# Fitting a helical minibinder to a nuclear transport factor 2 family protein

How does a small helical protein cover a surface that mixes broad aromatic rings, aliphatic side chains and positive charge? This site, on a nuclear transport factor 2 family protein from Actinomadura, combines a largely nonpolar stretch of N-terminal helix, tryptophans carried on loops, and several arginines. A partner has to bury the greasy parts while leaving polar groups access to water or to hydrogen bonds.

The target sequence, which may be one domain of the protein: MYRMITGTVIRRALGDLDPRAYEKLLARFAPRFEHEFAGDHAMGGRRTVLEAQKAWFERAFRLLPDSRITIRDVVVAGWPWRTRVAAFWEVSSPAAGGYHNIVMQHMEMRWGRITRISTLEDSQYLARALARRADEGVPEAAAPPISDDPSTWARIPAT

The starting binder, 89 residues long: GVKLTDEQLDFIKGYIAPVLDMAYTEFGKEAKDVFKEFLADPLIDIAKNAEKYKTQEEFQQALKNAMLDADKKLREYYKDNPDILKFVN

All structures and binding outcomes described here are computed predictions, not measurements.

In the starting model, binder helix 1 lays Tyr15, Val19 and Met22 along the target's N-terminal helix, around Ile5. The same binder helix sets Phe11 against target Tyr2, Pro80 and Trp111, and brings Glu7 and Asp10 up to target Arg113. From binder helix 3, Gln60, Leu63, Lys64, Met67 and Leu68 cover the target's Trp79, Trp81 and Trp111. Each trial modifies the working design, meaning the best so far, and is compared with it.

## 1. Q56E

Q56E leaves the prediction about where it was. Gln56, on binder helix 3, has no steady contact with the target, and the glutamate only grazes target Trp111, while binder Gln60 loses its contact with that ring. The replacement adds a negative charge with little change of shape, apparently too far out on the rim to matter. The working design keeps glutamine.

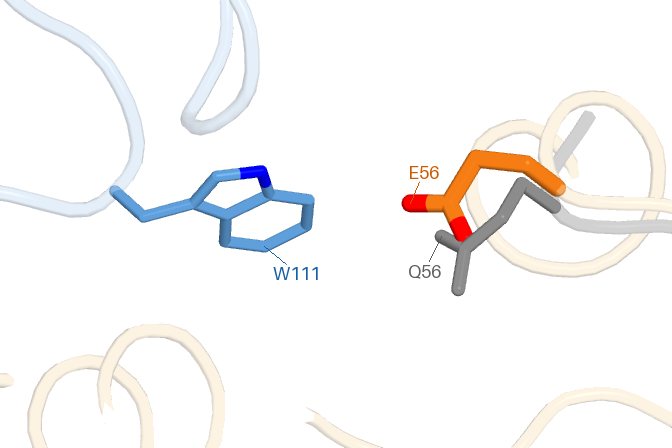
Q56E beside target Trp111, with the old side chain in gray, the new one in orange and the target in blue. Dashes in these pictures mark polar contacts in a single prediction; a bond that most other predictions lack is treated as absent in the text.

## 2. V88L

With V88L, the binder ranks about the same. Val88, on binder helix 4, makes a main-chain hydrogen bond to the backbone of target Met1. Leucine rests against Met1 instead, so a polar contact is exchanged for a nonpolar one, perhaps of similar worth. Valine stays.

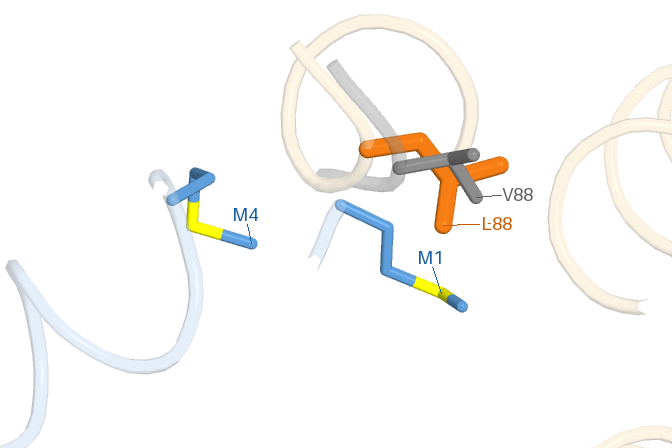
V88L with target Met1 and Met4.

## 3. E7D

The predicted effect of E7D is neutral. Binder Glu7 lies against target Arg113, and the shorter aspartate keeps that contact while adding a salt bridge. Elsewhere, the backbone hydrogen bond between binder Val88 and target Met1 disappears. That loss may offset the gain, and exposed ion pairs often yield little anyway, because both charges are already well hydrated. The replacement is not kept.

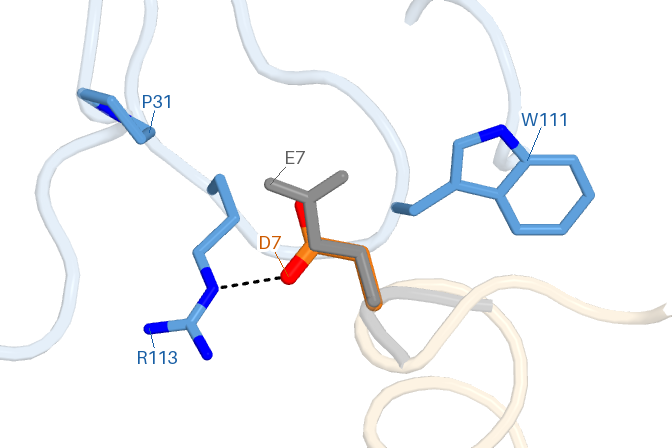
E7D with target Pro31, Trp111 and Arg113.

## 4. D69N+R75K+Y77K

D69N+R75K+Y77K comes out ahead in the prediction and becomes the working design. All three positions are on binder helix 3, and none has a steady target contact before or after. The new interactions appear elsewhere: binder Tyr15 hydrogen-bonds to the backbone of target Tyr2, binder Asp71 to the backbone of target Met1, and binder Phe87 settles against Met1.

Together the replacements remove an acid, exchange one base for another and turn an aromatic residue into a lysine. They may subtly alter how the binder's helices sit around the target's N-terminus. The contacts do not reveal a mechanism, however, and no single replacement can take the credit.

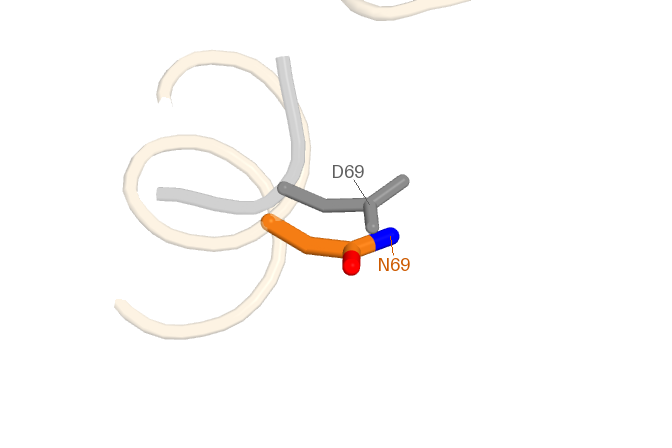
D69N, with no target residue close enough to be drawn.

## 5. F11L+V19M+F59L

F11L+V19M+F59L makes the binder less likely to bind, by the model, and is set aside. On binder helix 1, Leu11 still reaches target Pro80 and Trp111 but loses the phenylalanine's contact with Tyr2. Binder Met19 meets target Ile5, as valine does. On binder helix 3, Leu59 gives up the phenylalanine's faint contact with target Trp111.

A plausible reading is that leucine cannot span the target's cluster of rings as Phe11 does, although the other two replacements may share the blame.

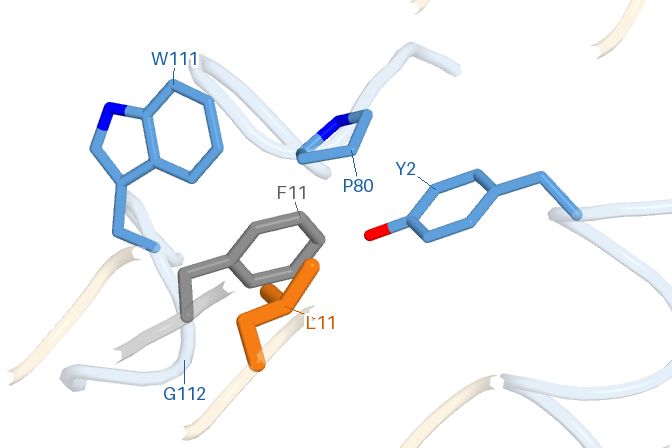
F11L with target Tyr2, Pro80, Trp111 and Gly112.

## 6. F35V

F35V comes out level with the working design. Phe35, on binder helix 2, leans on target Met1, and the much smaller valine no longer reaches it. That contact seems dispensable, possibly because other binder residues, including Leu74 and Phe87, also surround the methionine. With nothing gained, phenylalanine remains.

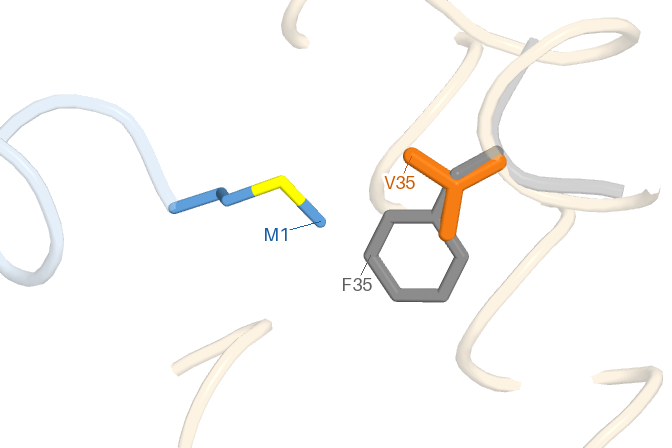
F35V with target Met1.

## 7. K64W

K64W ranks far worse and is dropped. Lys64, on binder helix 3, lies against target Trp79 and Trp81, where its slender, flexible chain can follow the indole rings. With tryptophan in its place, the model cannot position the binder reliably, so there are no new contacts to interpret. The likely difficulty is bulk and rigidity: an aromatic surface does not necessarily have room for another large ring.

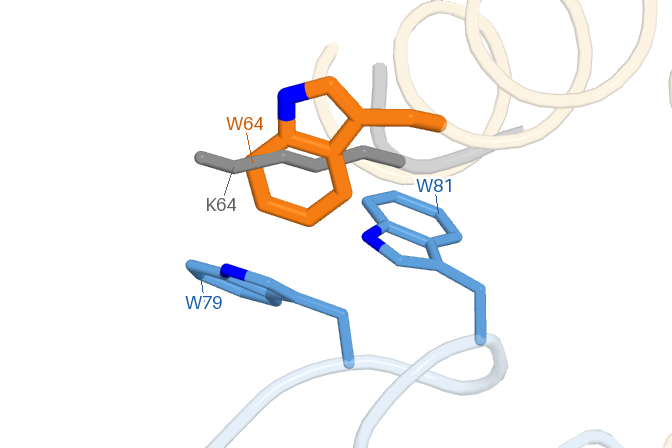
K64W with target Trp79 and Trp81.

## 8. E7A+D71R+F87I

Under E7A+D71R+F87I, the modelled interface deteriorates. Binder Ala7 stays against target Arg113 but lacks the glutamate's charge and its reach to Trp111. Binder Arg71 touches target Met1 without the aspartate's hydrogen bond to the backbone, and binder Ile87 keeps target Ile5 while letting go of Met1.

The binder also loses the Tyr15 hydrogen bond to target Tyr2 and the Phe35 contact with Met1. A new salt bridge between binder Asp21 and target Arg12 does not make up the difference. The pattern suggests a poorer fit around the target's N-terminus, though the replacements cannot be judged separately. None is carried forward.

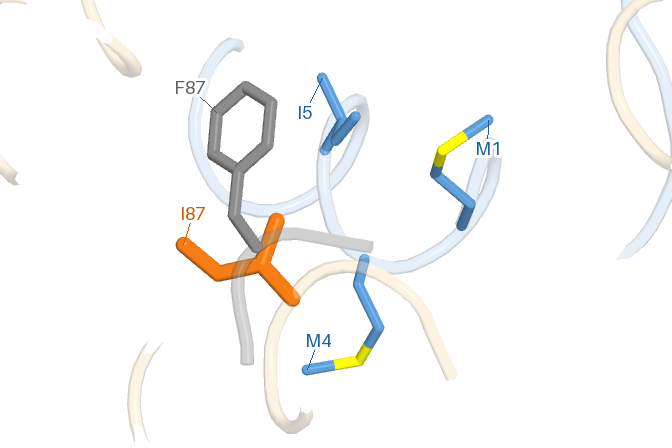
F87I with target Met1, Met4 and Ile5.

## 9. M22F+Q60E+L74F

For M22F+Q60E+L74F, the predicted effect is negative, and the working design stands. Binder Met22 touches Thr8 on the target helix, whereas Phe22 finds no steady partner. Binder Glu60 retains the glutamine's contacts with target Trp81 and Trp111, and binder Phe74 meets target Met1 as leucine does. The cost could come from the lost helix contact, from desolvating a carboxylate beside the tryptophans, or from extra bulk at position 74.

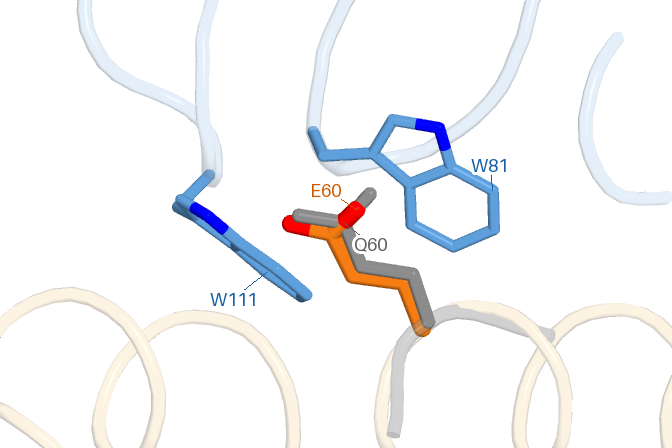
Q60E with target Trp81 and Trp111.

## 10. P18L

With P18L, the modelled interface improves, and the replacement joins the working design. Pro18 sits within binder helix 1 and has no steady target contact. Leucine reaches target Ile5, alongside binder Tyr15 and Val19.

Two effects probably work together. A branched aliphatic side chain suits the isoleucine and buries more nonpolar surface, and leucine restores the backbone NH that proline lacks, which generally favors a regular helix. Since it is made alone, this replacement earns the credit.

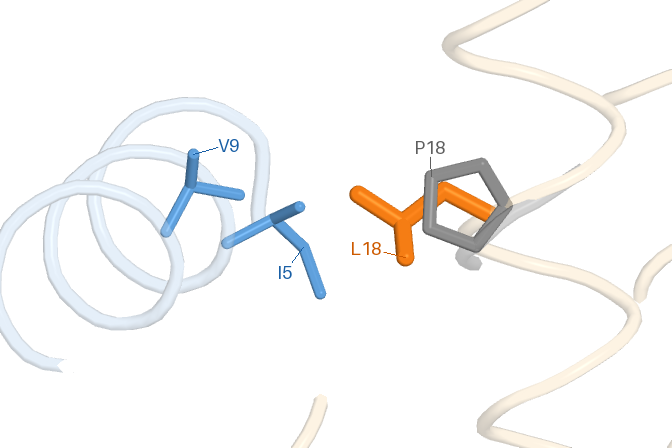
P18L with target Ile5 and Val9.

## 11. Q60T

Q60T makes no appreciable difference to the prediction. Threonine at binder position 60 contacts target Trp81 and Trp111, just as glutamine does. A smaller, uncharged polar side chain appears sufficient here, so the glutamine amide is probably not essential. The working design is unchanged.

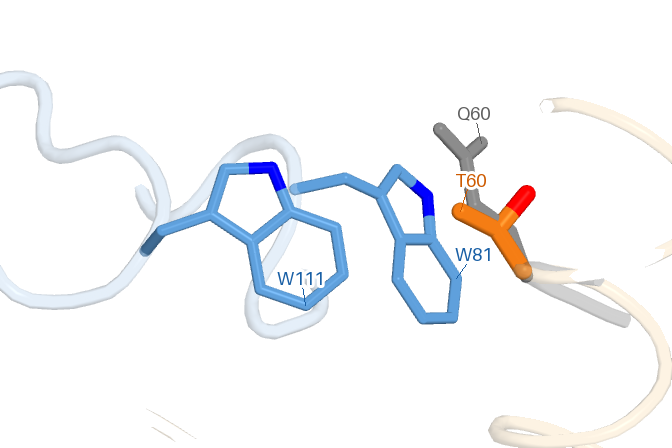
Q60T with target Trp81 and Trp111.

## 12. L18P+N69D+K75R

L18P+N69D+K75R comes out behind in the prediction and is discarded. It restores three starting residues, leaving only Y77K in place. Binder Pro18 now touches target Val9, but the leucine's contact with Ile5 is gone, while binder positions 69 and 75 remain without steady target contacts. The result agrees with the benefit of Leu18 in trial 10, and leaves open whether Asn69 or Lys75 contributes.

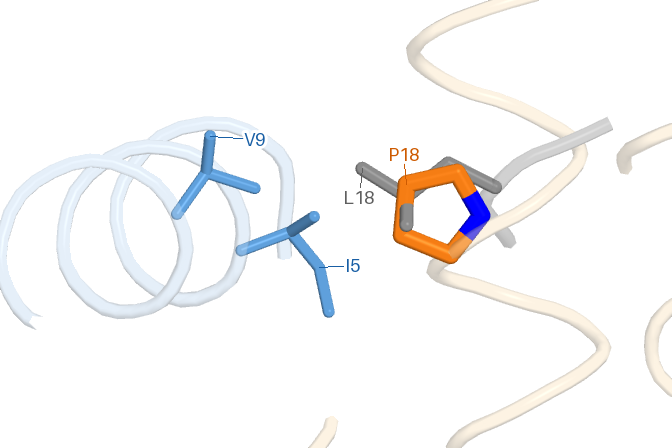
L18P with target Ile5 and Val9.

## 13. K64E

After K64E, the binder is about as likely to bind as before, by the model. Glutamate lies against target Trp79 and Trp81 in the lysine's place. Nearby, binder Leu63 gains target Trp81, while binder Gln60 loses Trp111 and binder Met67 loses target Tyr2.

Tolerance of a charge reversal argues against an essential cation–π interaction. Taken with K64W, it suggests that a slim, flexible shape matters more than charge at position 64. Lysine is retained.

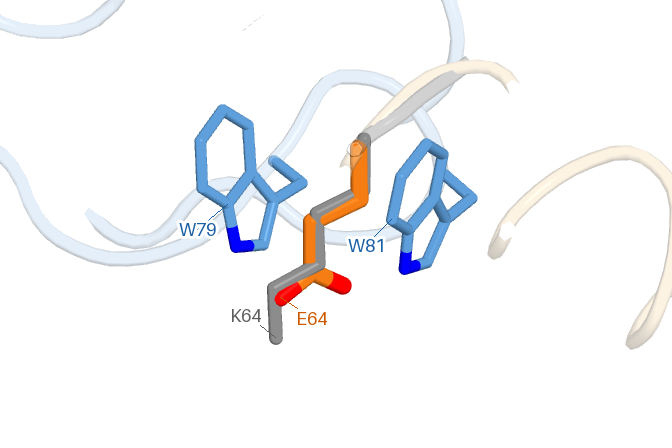
K64E with target Trp79 and Trp81.

## 14. L63F

L63F ranks about even with the working design. On binder helix 3, Leu63 contacts target Trp111, whereas phenylalanine contacts Trp81. Binder Glu7 and Gln60 also lose touch with Trp111. The larger ring seems to redistribute contact between the tryptophans without a net benefit, and it is not adopted.

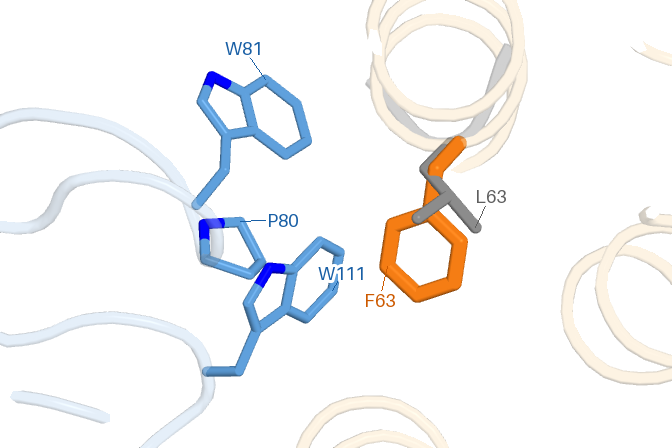
L63F with target Pro80, Trp81 and Trp111.

## 15. Q8D+Q60E+N89Q

The predicted effect of Q8D+Q60E+N89Q is strongly negative. Binder Asp8 still meets target Trp111, but binder Glu60 keeps only Trp81, and binder Glu7 loses both Trp111 and Arg113. At the binder's C-terminus, Gln89 trades the asparagine's glancing contact with target Met4 for a backbone hydrogen bond to Met1. Binder Ile12 and Leu63 gain contacts with Trp111 and Trp81, respectively.

Those gains do not rescue the variant, which is dropped. Two neutral amides near Trp111 have become acids, which may be costly to shield from water and may repel neighboring carboxylates. Q60E has now appeared in two losing combinations, which makes it suspect without isolating it.

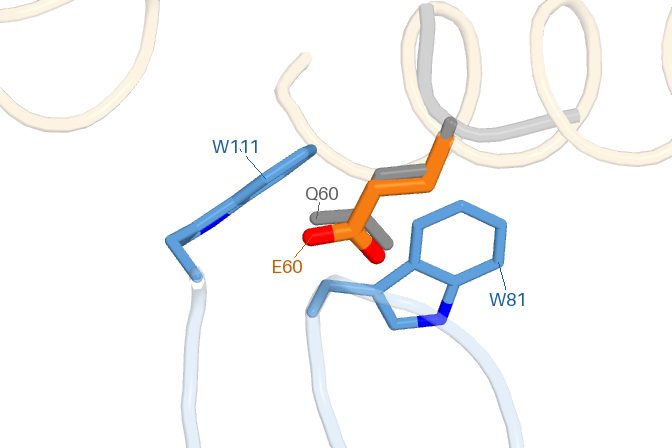
Q60E beside target Trp81 and Trp111.

## 16. F11I+Q60W+K64L

F11I+Q60W+K64L falls far behind in the prediction and is not kept. In the working design, Phe11 nestles against target Tyr2, Pro80, Trp111 and Gly112, while binder Gln60 and Lys64 cover the tryptophans. The variant has no dependable modelled placement, so any explanation rests on those earlier contacts. Removing the ring at 11, adding a large one at 60 and branching the chain at 64 probably spoils the fit to the target's loops, in unknown proportions.

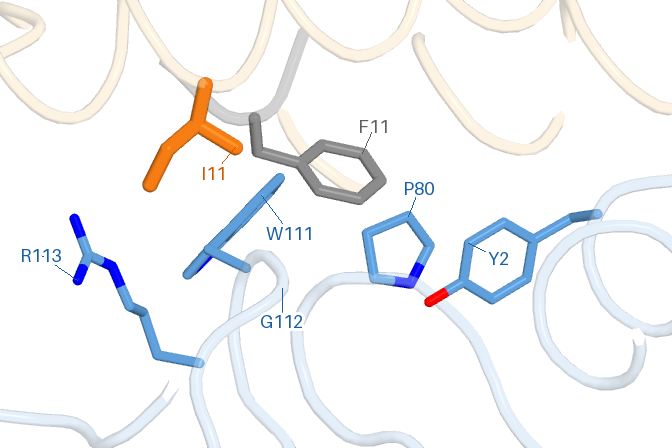
F11I, with the variant laid onto the earlier design's pose, near target Tyr2, Pro80, Trp111, Gly112 and Arg113.

## 17. Y15K+L39F+L68I

With Y15K+L39F+L68I, the modelled interface deteriorates sharply. Binder Tyr15 lies against target Tyr2 and Ile5 and hydrogen-bonds to the Tyr2 backbone, whereas lysine makes no steady target contact. On binder helix 2, Phe39 makes fuller contact with target Met1 than leucine does, but on helix 3, Ile68 only brushes target Trp79, which Leu68 covers.

Losing a tyrosine that supplies both nonpolar surface and a hydrogen bond is the most obvious candidate, though the loss at Trp79 may add to it. The working design keeps its residues.

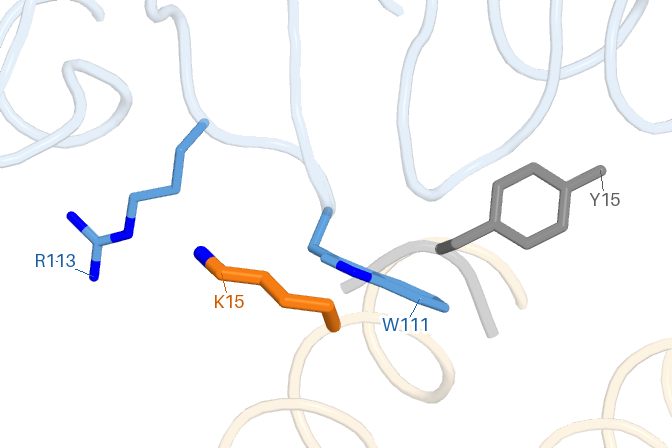
Y15K, with the old binder laid onto the new pose and target Trp111 and Arg113 drawn.

## 18. K86R

K86R leaves the ranking essentially unchanged. On binder helix 4, lysine and arginine alike only skim target Met4. The replacement preserves the charge at a peripheral position, which presumably explains the indifference, and it is not carried forward.

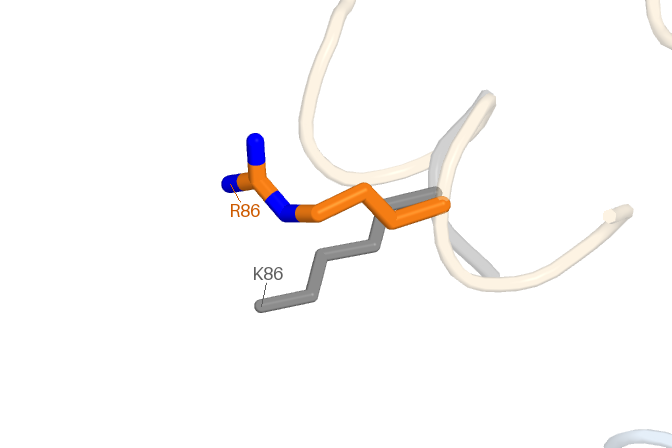
K86R, with no target residue near enough to be drawn.

## The final design

The best design overall comes from trial 10 and carries P18L+D69N+R75K+Y77K. In the prediction it ranks far better than the starting binder, and its interface is modelled with confidence.

Its sequence: GVKLTDEQLDFIKGYIALVLDMAYTEFGKEAKDVFKEFLADPLIDIAKNAEKYKTQEEFQQALKNAMLNADKKLKEKYKDNPDILKFVN

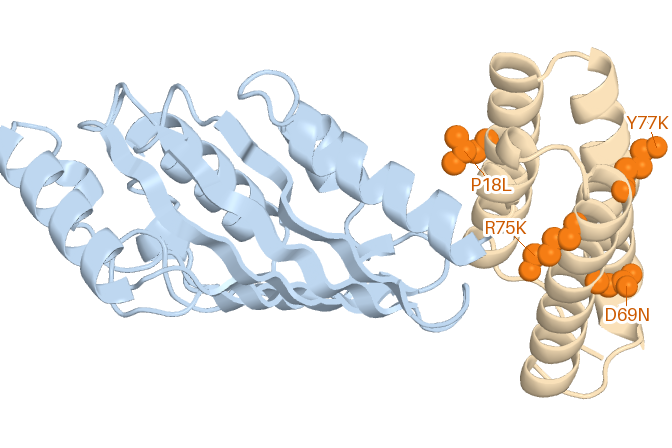
The whole final complex, with the target in pale blue, the binder in pale orange and the side chains of P18L+D69N+R75K+Y77K as orange spheres.

## What this target wants from a binder

Along the target's helix, the predictions favor nonpolar cover for Ile5, supplied by binder Leu18, Val19, Met22 and Phe87. Leu18 has the clearest support, because it is tested alone. The favored designs also hydrogen-bond to the target's N-terminal backbone through binder Tyr15 and Asp71. Those bonds appear when Asn69, Lys75 and Lys77 arrive together, so binder positions outside the interface deserve attention too.

Over the target's tryptophan loops, the predictions favor keeping an aromatic ring at binder position 11, modest uncharged side chains at 8 and 60, and nonpolar ones at 63, 67 and 68. Much of this is inferred from contacts and combined replacements. Position 64 accepts a slim, flexible side chain of either charge.

The clearest thing to avoid is tryptophan at binder position 64. Combined replacements also warn against acids at 8 and 60, a large ring at 60, and removing the rings at 11, 15 or 87. Added salt bridges to the target's arginines accompany no predicted gain; the model appears to favor close nonpolar fit, supported by hydrogen bonds to the target's backbone.